A binder for the PemK/MazF family toxin of Clostridium perfringens, part of a type II toxin-antitoxin system, faces a mixed chemical problem. The site spans helices, strands and loops, with hydrophobic side chains lying close to charges of both signs. Covering the former tends to strip water from the latter. The structures and effects described here come from computation and not from experiment.

The target sequence: MARKIDTRFKRGDVLLIDLGQEVKGSEQKGKRPCVVISNNRGNGFSPVLTVLSITSQQKAAIPTHVEIEKSLENGLTYDKSLVLAEQVRTISKERVIRKFGTLSEDDMQKVDKAIMKSLFN

The starting nanobody: EVQLVESGGGLVQPGGSLRLSCAASGFTFNVLLYSWVRQAPGKGLEWVSYIRVESGSTNYADSVKGRFTISRDNSKNTLYLQMNSLRAEDTASYYCARILAGPGITIVWGQGTLVTVSS

A model of the two together, with the target as the first chain:
């Protein structure tokens, strides 16, 4: 019973994460917002989180993309952003820079539906 | 080891009802969703309904809204699908699934139970 439960991160949290850099002409990334989709029990014990990328870039309207409006609760800065349910990442908690906020229950319901669309038809 | 065992499938006439059960065993930290997923003959997998582990909230595919109800009995570790007003197009193998997130996204499947809707 010596292990600490980490309470910093919960499902639905919007985090600024350092994803590193690509030097090639593909989607360049340093620091970008991501939403935590791993459940809170796992979030407490694991050194990693499972996240989806968030972008302010315009992308095709497909069922795996969820439009999110900024709010005080979620802390996003662009008026509209997309959660990309097909872009699942496992990241070390050490890559987390800060927490912006948390997605609403309504937005997380849309994210869950988009995850299911990404996994099935 | 985690196992999912479905039951309750069978032959039913259009307009009829069935209740599917999924007994879950084993333990895991990272369950996002329990889901019913179906596969009609010659077709791909289609999610039918899911329930979120942490909130208990439910969602349904448009093709089944108003006819199917997902529920879960946490004390029995059992997932249910109540299917009413069944139609020929509901004929499929129905699978219970756990959707796990961490690391990545992983699906744990049951063996499936066949539902045939025919006169």
């Amino acid at each position: 019973m010596a292990r600490k439960i980490d309470t910093r991160f919960k499902r639905g949290d919007v985090l600024l994460i350092d994803l590193g850099q690509e030097v090639k002409g593909s989607e360049q990334k340093g620091k970008r917002p991501c939403v935590v989709i791993s459940n809170n029990r796992g979030n407490g014990f694991s050194p990693v989180l499972t996240v989806l990328s968030i972008t302010s870039q315009q992308k095709a309207a497909i069922p795996t993309h969820v439009e999110i409006e900024k709010s005080l609760e979620n802390g996003l800065t662009y008026d509209k952003s997309l959660v990309l349910a097909e872009q699942v990442r496992t990241i070390s908690k050490e890559r987390v820079i800060r927490k912006f906020g948390t997605l609403s229950e309504d937005d997380m319901q849309k994210v869950d539906k988009a995850i299911m669309k990404s996994l099935f038809n | 080891e985690v196992q999912l065992v479905e039951s309750g499938g069978g032959l039913v006439q259009p307009g009829g009802s069935l209740r599917l059960s999924c007994a879950a065993s084993g333990f895991t930290f990272n369950v996002l969703l329990y889901s019913w997923v179906r596969q009609a003959p010659g077709k791909g997998l289609e999610w039918v309904s899911y329930i979120r582990v942490e909130s208990g909230s439910t969602n349904y595919a448009d093709s089944v809204k108003g006819r199917f109800t997902i529920s879960r009995d946490n004390s029995k570790n059992t997932l249910y699908l109540q299917m009413n007003s069944l139609r020929a197009e509901d004929t499929a193998s129905y699978y219970c699934a756990r959707i796990l997130a961490g690391p990545g996204i992983t699906i744990v499947w049951g063996q499936g139970t066949l539902v045939t809707v025919s006169s």

Numbering is sequential along each chain, with no antibody scheme applied. Substitutions are always in the binder, and the residues they contact are the target's. Each step is judged against the parent sequence, the best design so far.

The first step is F29L/Y50K/A101G. Phe29 in CDR1 rests on Arg41 and Gly42, Tyr50 in CDR2 on Asp112, Lys113 and Met116, and Ala101 in CDR3 on Ser38. Basically, the trio pushes predicted binding downward, and no reliable pose emerges. Losing aromatic surface may be responsible, but the substitutions cannot be separated.

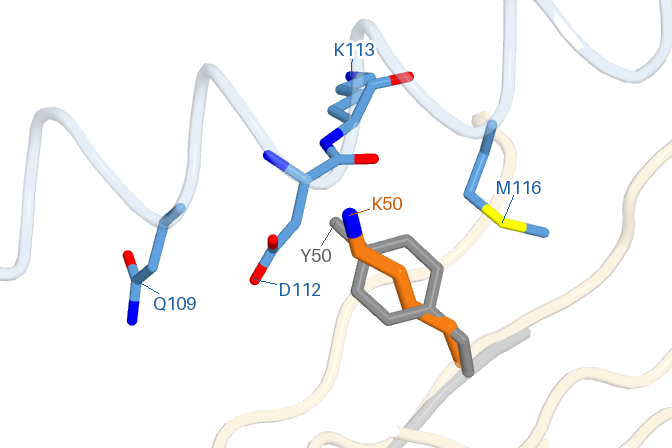
Y50K, overlaid on the earlier pose near Asp112, Lys113 and Met116, with the old side chain gray, the new one orange and target residues blue. Dashes in these pictures mark polar contacts in a single prediction; the text goes by what most predictions agree on, which may be fewer bonds.

N30D alters a CDR1 asparagine that only brushes Asn39 and Gly42. The sequence containing it is predicted to bind more loosely, and its placement is uncertain. Such marginal contacts do not explain the loss.

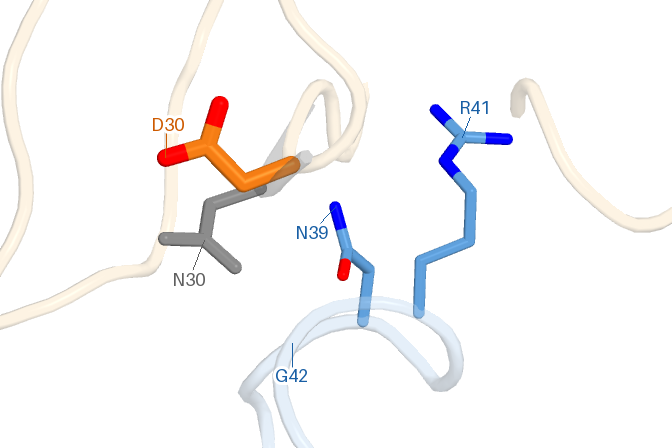
N30D near target Asn39, Arg41 and Gly42.

Y50Q/S57G/I99M replaces Tyr50, whose contacts include a hydrogen bond to the Lys113 backbone; Ser57, which grazes Glu105 and Gln109; and Ile99, which lies against Leu119 and Phe120. The computed effect on binding is a reduction, with no dependable pose. Glutamine may cover the helix less well than a ring, though any of the three could contribute.

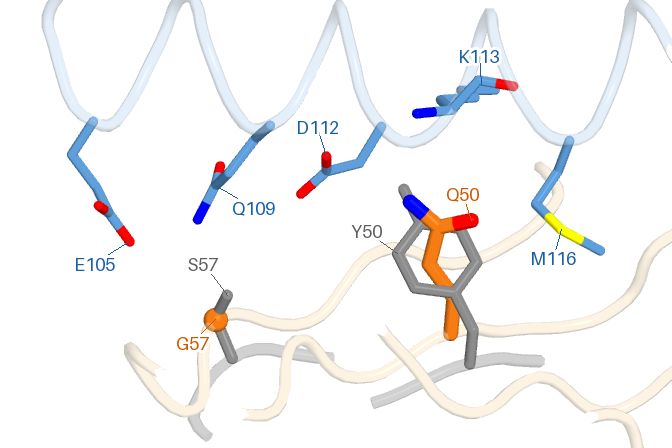
Y50Q/S57G near target Glu105, Gln109, Asp112, Lys113 and Met116.

The next change is E54V/S57G/G104D. Glu54 hydrogen-bonds to the side chain and backbone of Asn40, Ser57 is peripheral, and the Gly104 backbone bonds to Thr90. The predicted outcome is a decline, and the complex is poorly defined. Valine cannot make glutamate's hydrogen bonds, which is one possible cause.

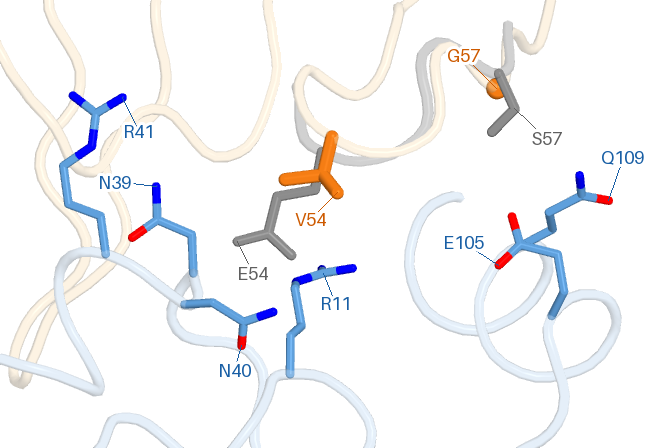
E54V/S57G, overlaid on the earlier pose near target Asn39, Asn40, Glu105 and Gln109.

L33I/S57M/G104W alters Leu33, which leans on Met116, along with Ser57 and the glycine bonded to Thr90. Together they push modelled binding downward and leave no trustworthy pose. Tryptophan might crowd a backbone that approaches the target strand closely, but its effect is not isolated.

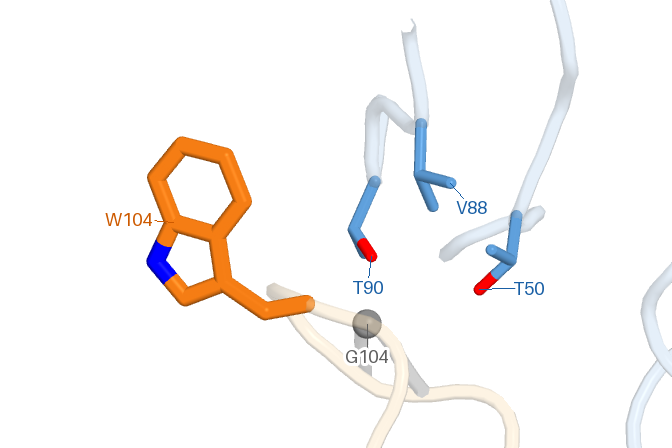
G104W near target Thr50, Val88 and Thr90.

N30Y/L33Q/R52H changes the marginal Asn30, the leucine on Met116, and Arg52, which forms salt bridges with Glu105 and Asp112 but sits near the like charge of Arg11. This sequence is expected to bind more loosely, in no well-defined orientation. Placing a polar amide against methionine is one plausible cost.

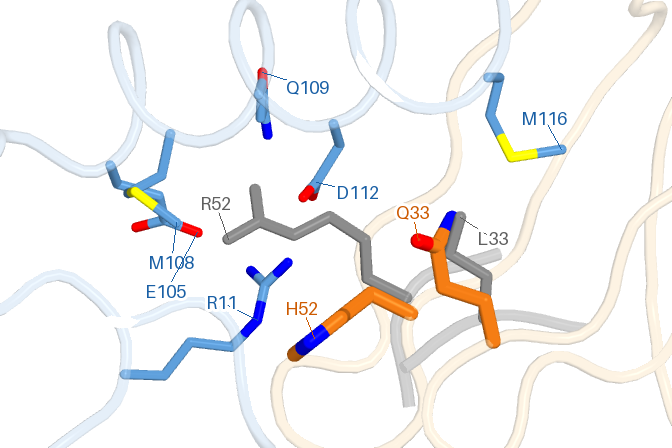
R52H/L33Q near target Arg11, Glu105, Asp112 and Met116.

A101P acts alone on the alanine touching Ser38. Its predicted effect on binding is a reduction, and the pose is unresolved. Proline restricts the backbone and removes its amide hydrogen, which may disturb the shape of CDR3.

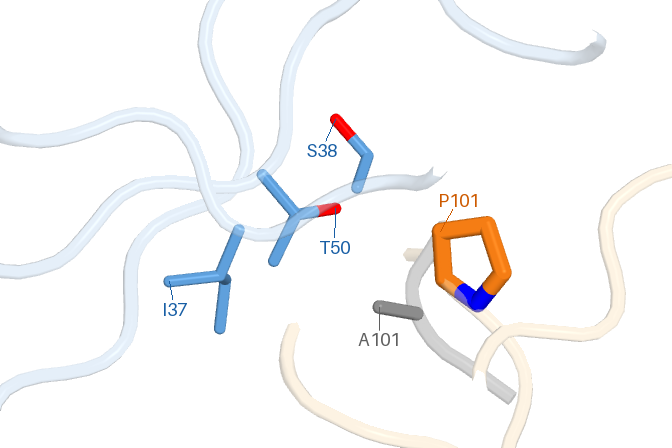
A101P near target Ile37, Ser38 and Thr50.

Another single change, Y50E, removes the ring lying across Asp112, Lys113 and Met116. Computed binding declines, without a credible pose. Lysine, glutamine and glutamate have all appeared here in losing variants, suggesting that the ring's coverage and hydroxyl matter more than charge.

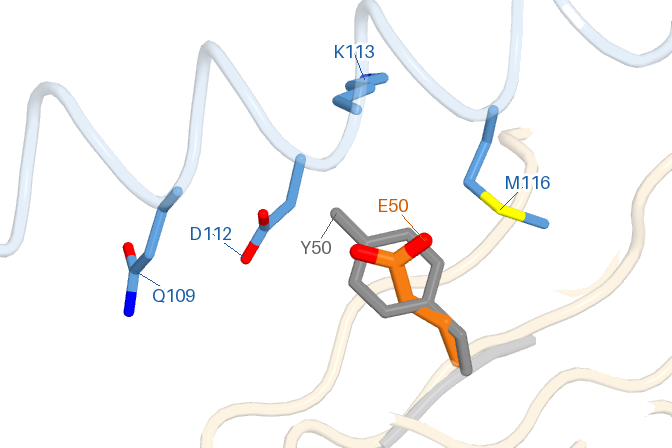
Y50E, overlaid on the earlier pose near target Asp112, Lys113 and Met116.

F29G strips away the ring resting on Arg41 and Gly42. Basically, it pushes predicted binding downward, and the binder finds no convincing position. Lost packing and a more flexible CDR1 are both likely contributors.

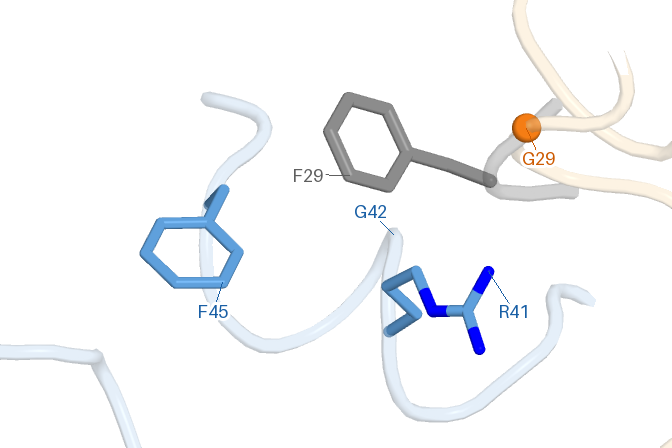
F29G near target Arg41, Gly42 and Phe45.

S55T adds a methyl group to a CDR2 serine that just reaches Glu105. The resulting sequence is predicted to bind more tightly and becomes the parent sequence. Threonine touches Glu105 just as lightly, so the contacts leave the gain unexplained.

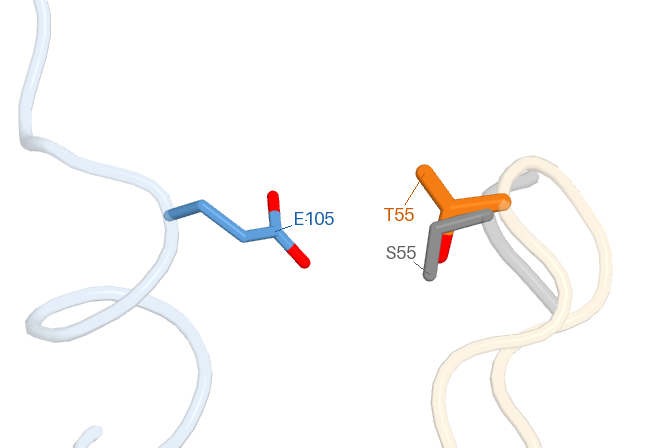
S55T near target Glu105.

N30D returns in this background, where the Asn30 backbone hydrogen-bonds to Asn39. Judged against the new parent sequence, its modelled effect is a reduction. Aspartate keeps that bond, and the framework even gains contacts, including Trp47 against Lys117. The contacts again offer no explanation.

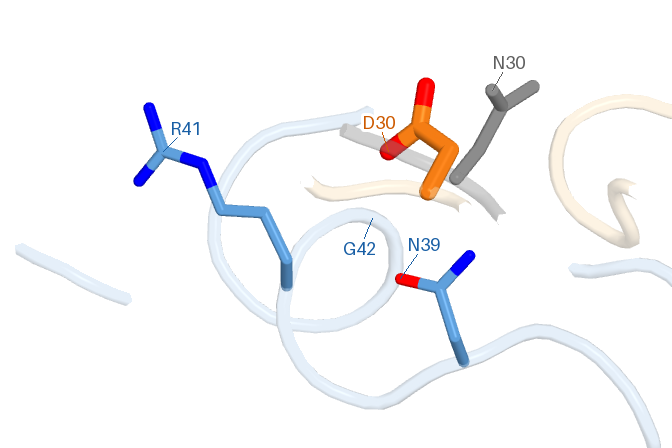
N30D near target Asn39, Arg41 and Gly42.

The binder next receives V31Q/I99V/G104Q. Val31 skims Asn39, Ile99 sits against Met116, Leu119 and Phe120, and the Gly104 backbone bonds to target Thr50 and Thr90. The predicted outcome is a steep decline, with no reliable pose. Valine may underfill the hydrophobic patch, and glutamine may crowd the strands. Every replacement of Gly104 accompanies a loss, although none is tested alone.

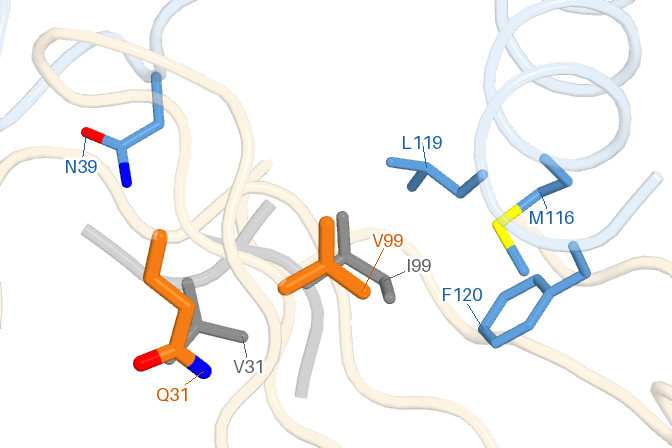
I99V/V31Q near target Asn39, Met116, Leu119 and Phe120.

S57Y replaces the serine grazing Glu105 and Gln109. It pushes computed binding sharply upward and joins the parent sequence. Tyr57 packs against Gln109, although the Phe29 backbone bond to Asn39 and the Ile99 contact with Leu119 disappear. A broad, rigid ring probably covers helix surface that serine could not reach.

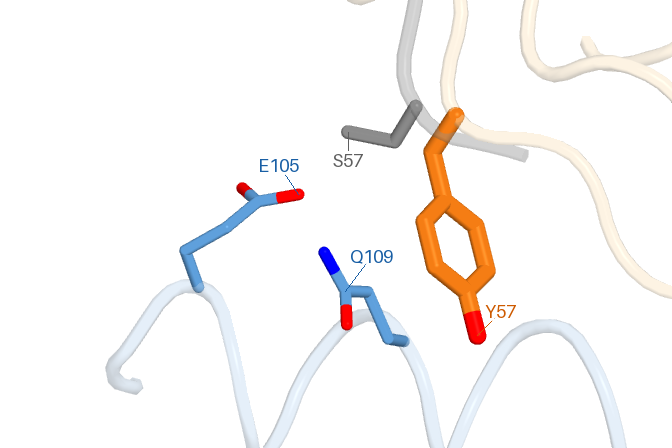
S57Y near target Glu105 and Gln109.

F29Y adds a hydroxyl to the ring on Arg41 and Gly42. This sequence is predicted to bind more tightly and is carried forward. Tyr29 stays on Arg41 and restores the backbone bond to Asn39, while Glu54 gains contact with Asn39, and Ile99 with Met116 and Leu119. The hydroxyl has no evident partner, so the benefit may come from better seating of the loops.

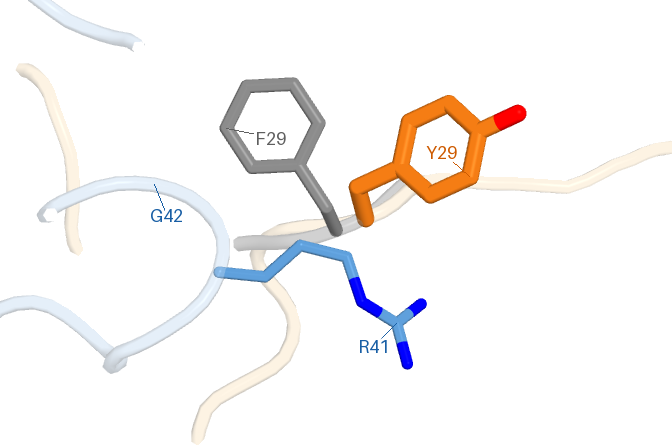
F29Y near target Arg41 and Gly42.

R52N/P103R/I107V alters the arginine bridging Glu105 and Asp112 near Arg11, a proline loosely touching Val48, Thr50 and Thr90, and an isoleucine on Leu119 and Phe120. The predicted effect is an improvement, and all three enter the parent sequence. Asn52 hydrogen-bonds to Asp112, Arg103 packs against Val48, and Val107 retains Phe120. The backbones of binder Ala101 and Gly102 gain bonds to target Thr50, and Ile105 reaches Ile115. Relief of repulsion from Arg11 or a better-fitting CDR3 could offset the lost salt bridges, but no single substitution can take the credit.

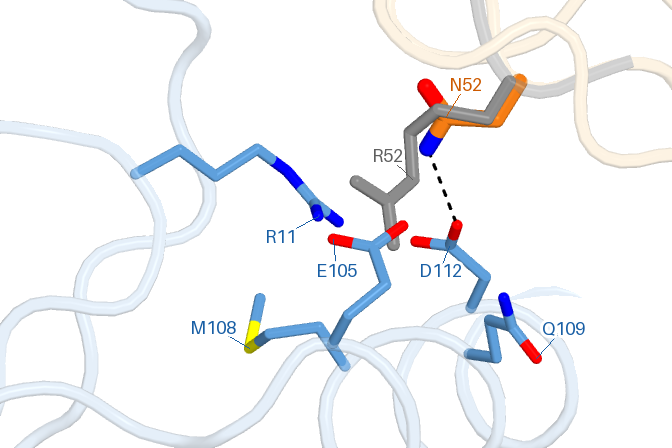
R52N near target Arg11, Glu105 and Asp112.

A further change is Y29T/S35R/I105S. Tyr29 lies on Arg41, Ser35 scarcely meets Met116, and Ile105 nestles among Ile37, Val88, Ile115 and Leu119. Modelled binding declines steeply, and no dependable pose remains. Serine probably leaves that hydrophobic pocket unfilled, though the lost ring and bulky new arginine may share the blame.

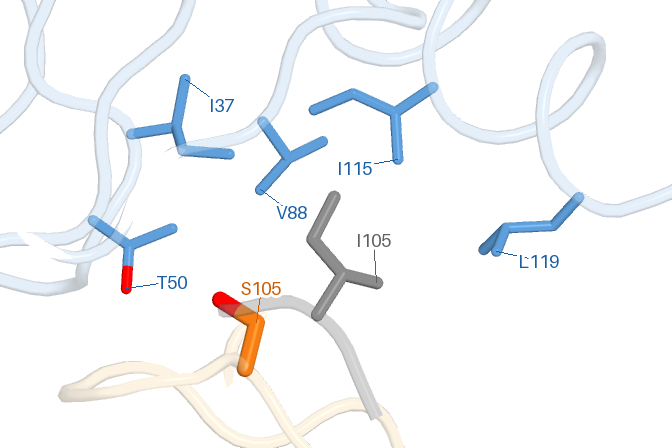
I105S, overlaid on the earlier pose near target Ile37, Val88, Ile115 and Leu119.

The best design therefore carries F29Y/R52N/S55T/S57Y/P103R/I107V. It is predicted to bind far better than the start, with a confidently modelled interface.

Its sequence: EVQLVESGGGLVQPGGSLRLSCAASGFTYNVLLYSWVRQAPGKGLEWVSYINVETGYTNYADSVKGRFTISRDNSKNTLYLQMNSLRAEDTASYYCARILAGRGITVVWGQGTLVTVSS

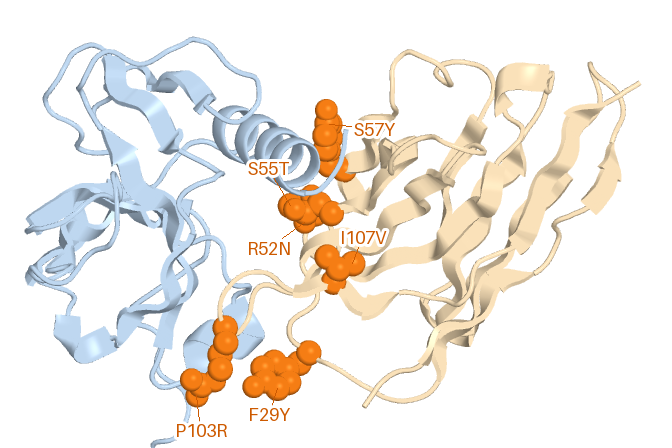
The whole final complex, with the target pale blue, the binder pale orange and side chains differing from the start as orange spheres.

The predictions favor a hydrophobic center bordered by aromatic rings. Binder Val37, Leu45, Trp47, Ile99, Val107 and Trp109 gather around target Phe120, Leu33 covers Met116, and Ile105 fills the neighboring pocket. At the border, tyrosines suit binder position 29 against Arg41, position 50 across Asp112, Lys113 and Met116, and position 57 against Gln109.

The favored polar contacts are hydrogen bonds: Asn52 to Asp112, Glu54 to Asn40, the CDR1 backbone to Asn39, and the CDR3 backbone to target Thr50 and Thr90. Salt bridges from binder position 52 appear dispensable, and threonine is preferred to serine at 55. The predictions argue against removing the rings at binder positions 29 and 50, or placing aspartate at 30 or proline at 101. More tentatively, since the evidence comes from combined substitutions, they discourage any side chain at 104 and polar replacements at 33 or 105.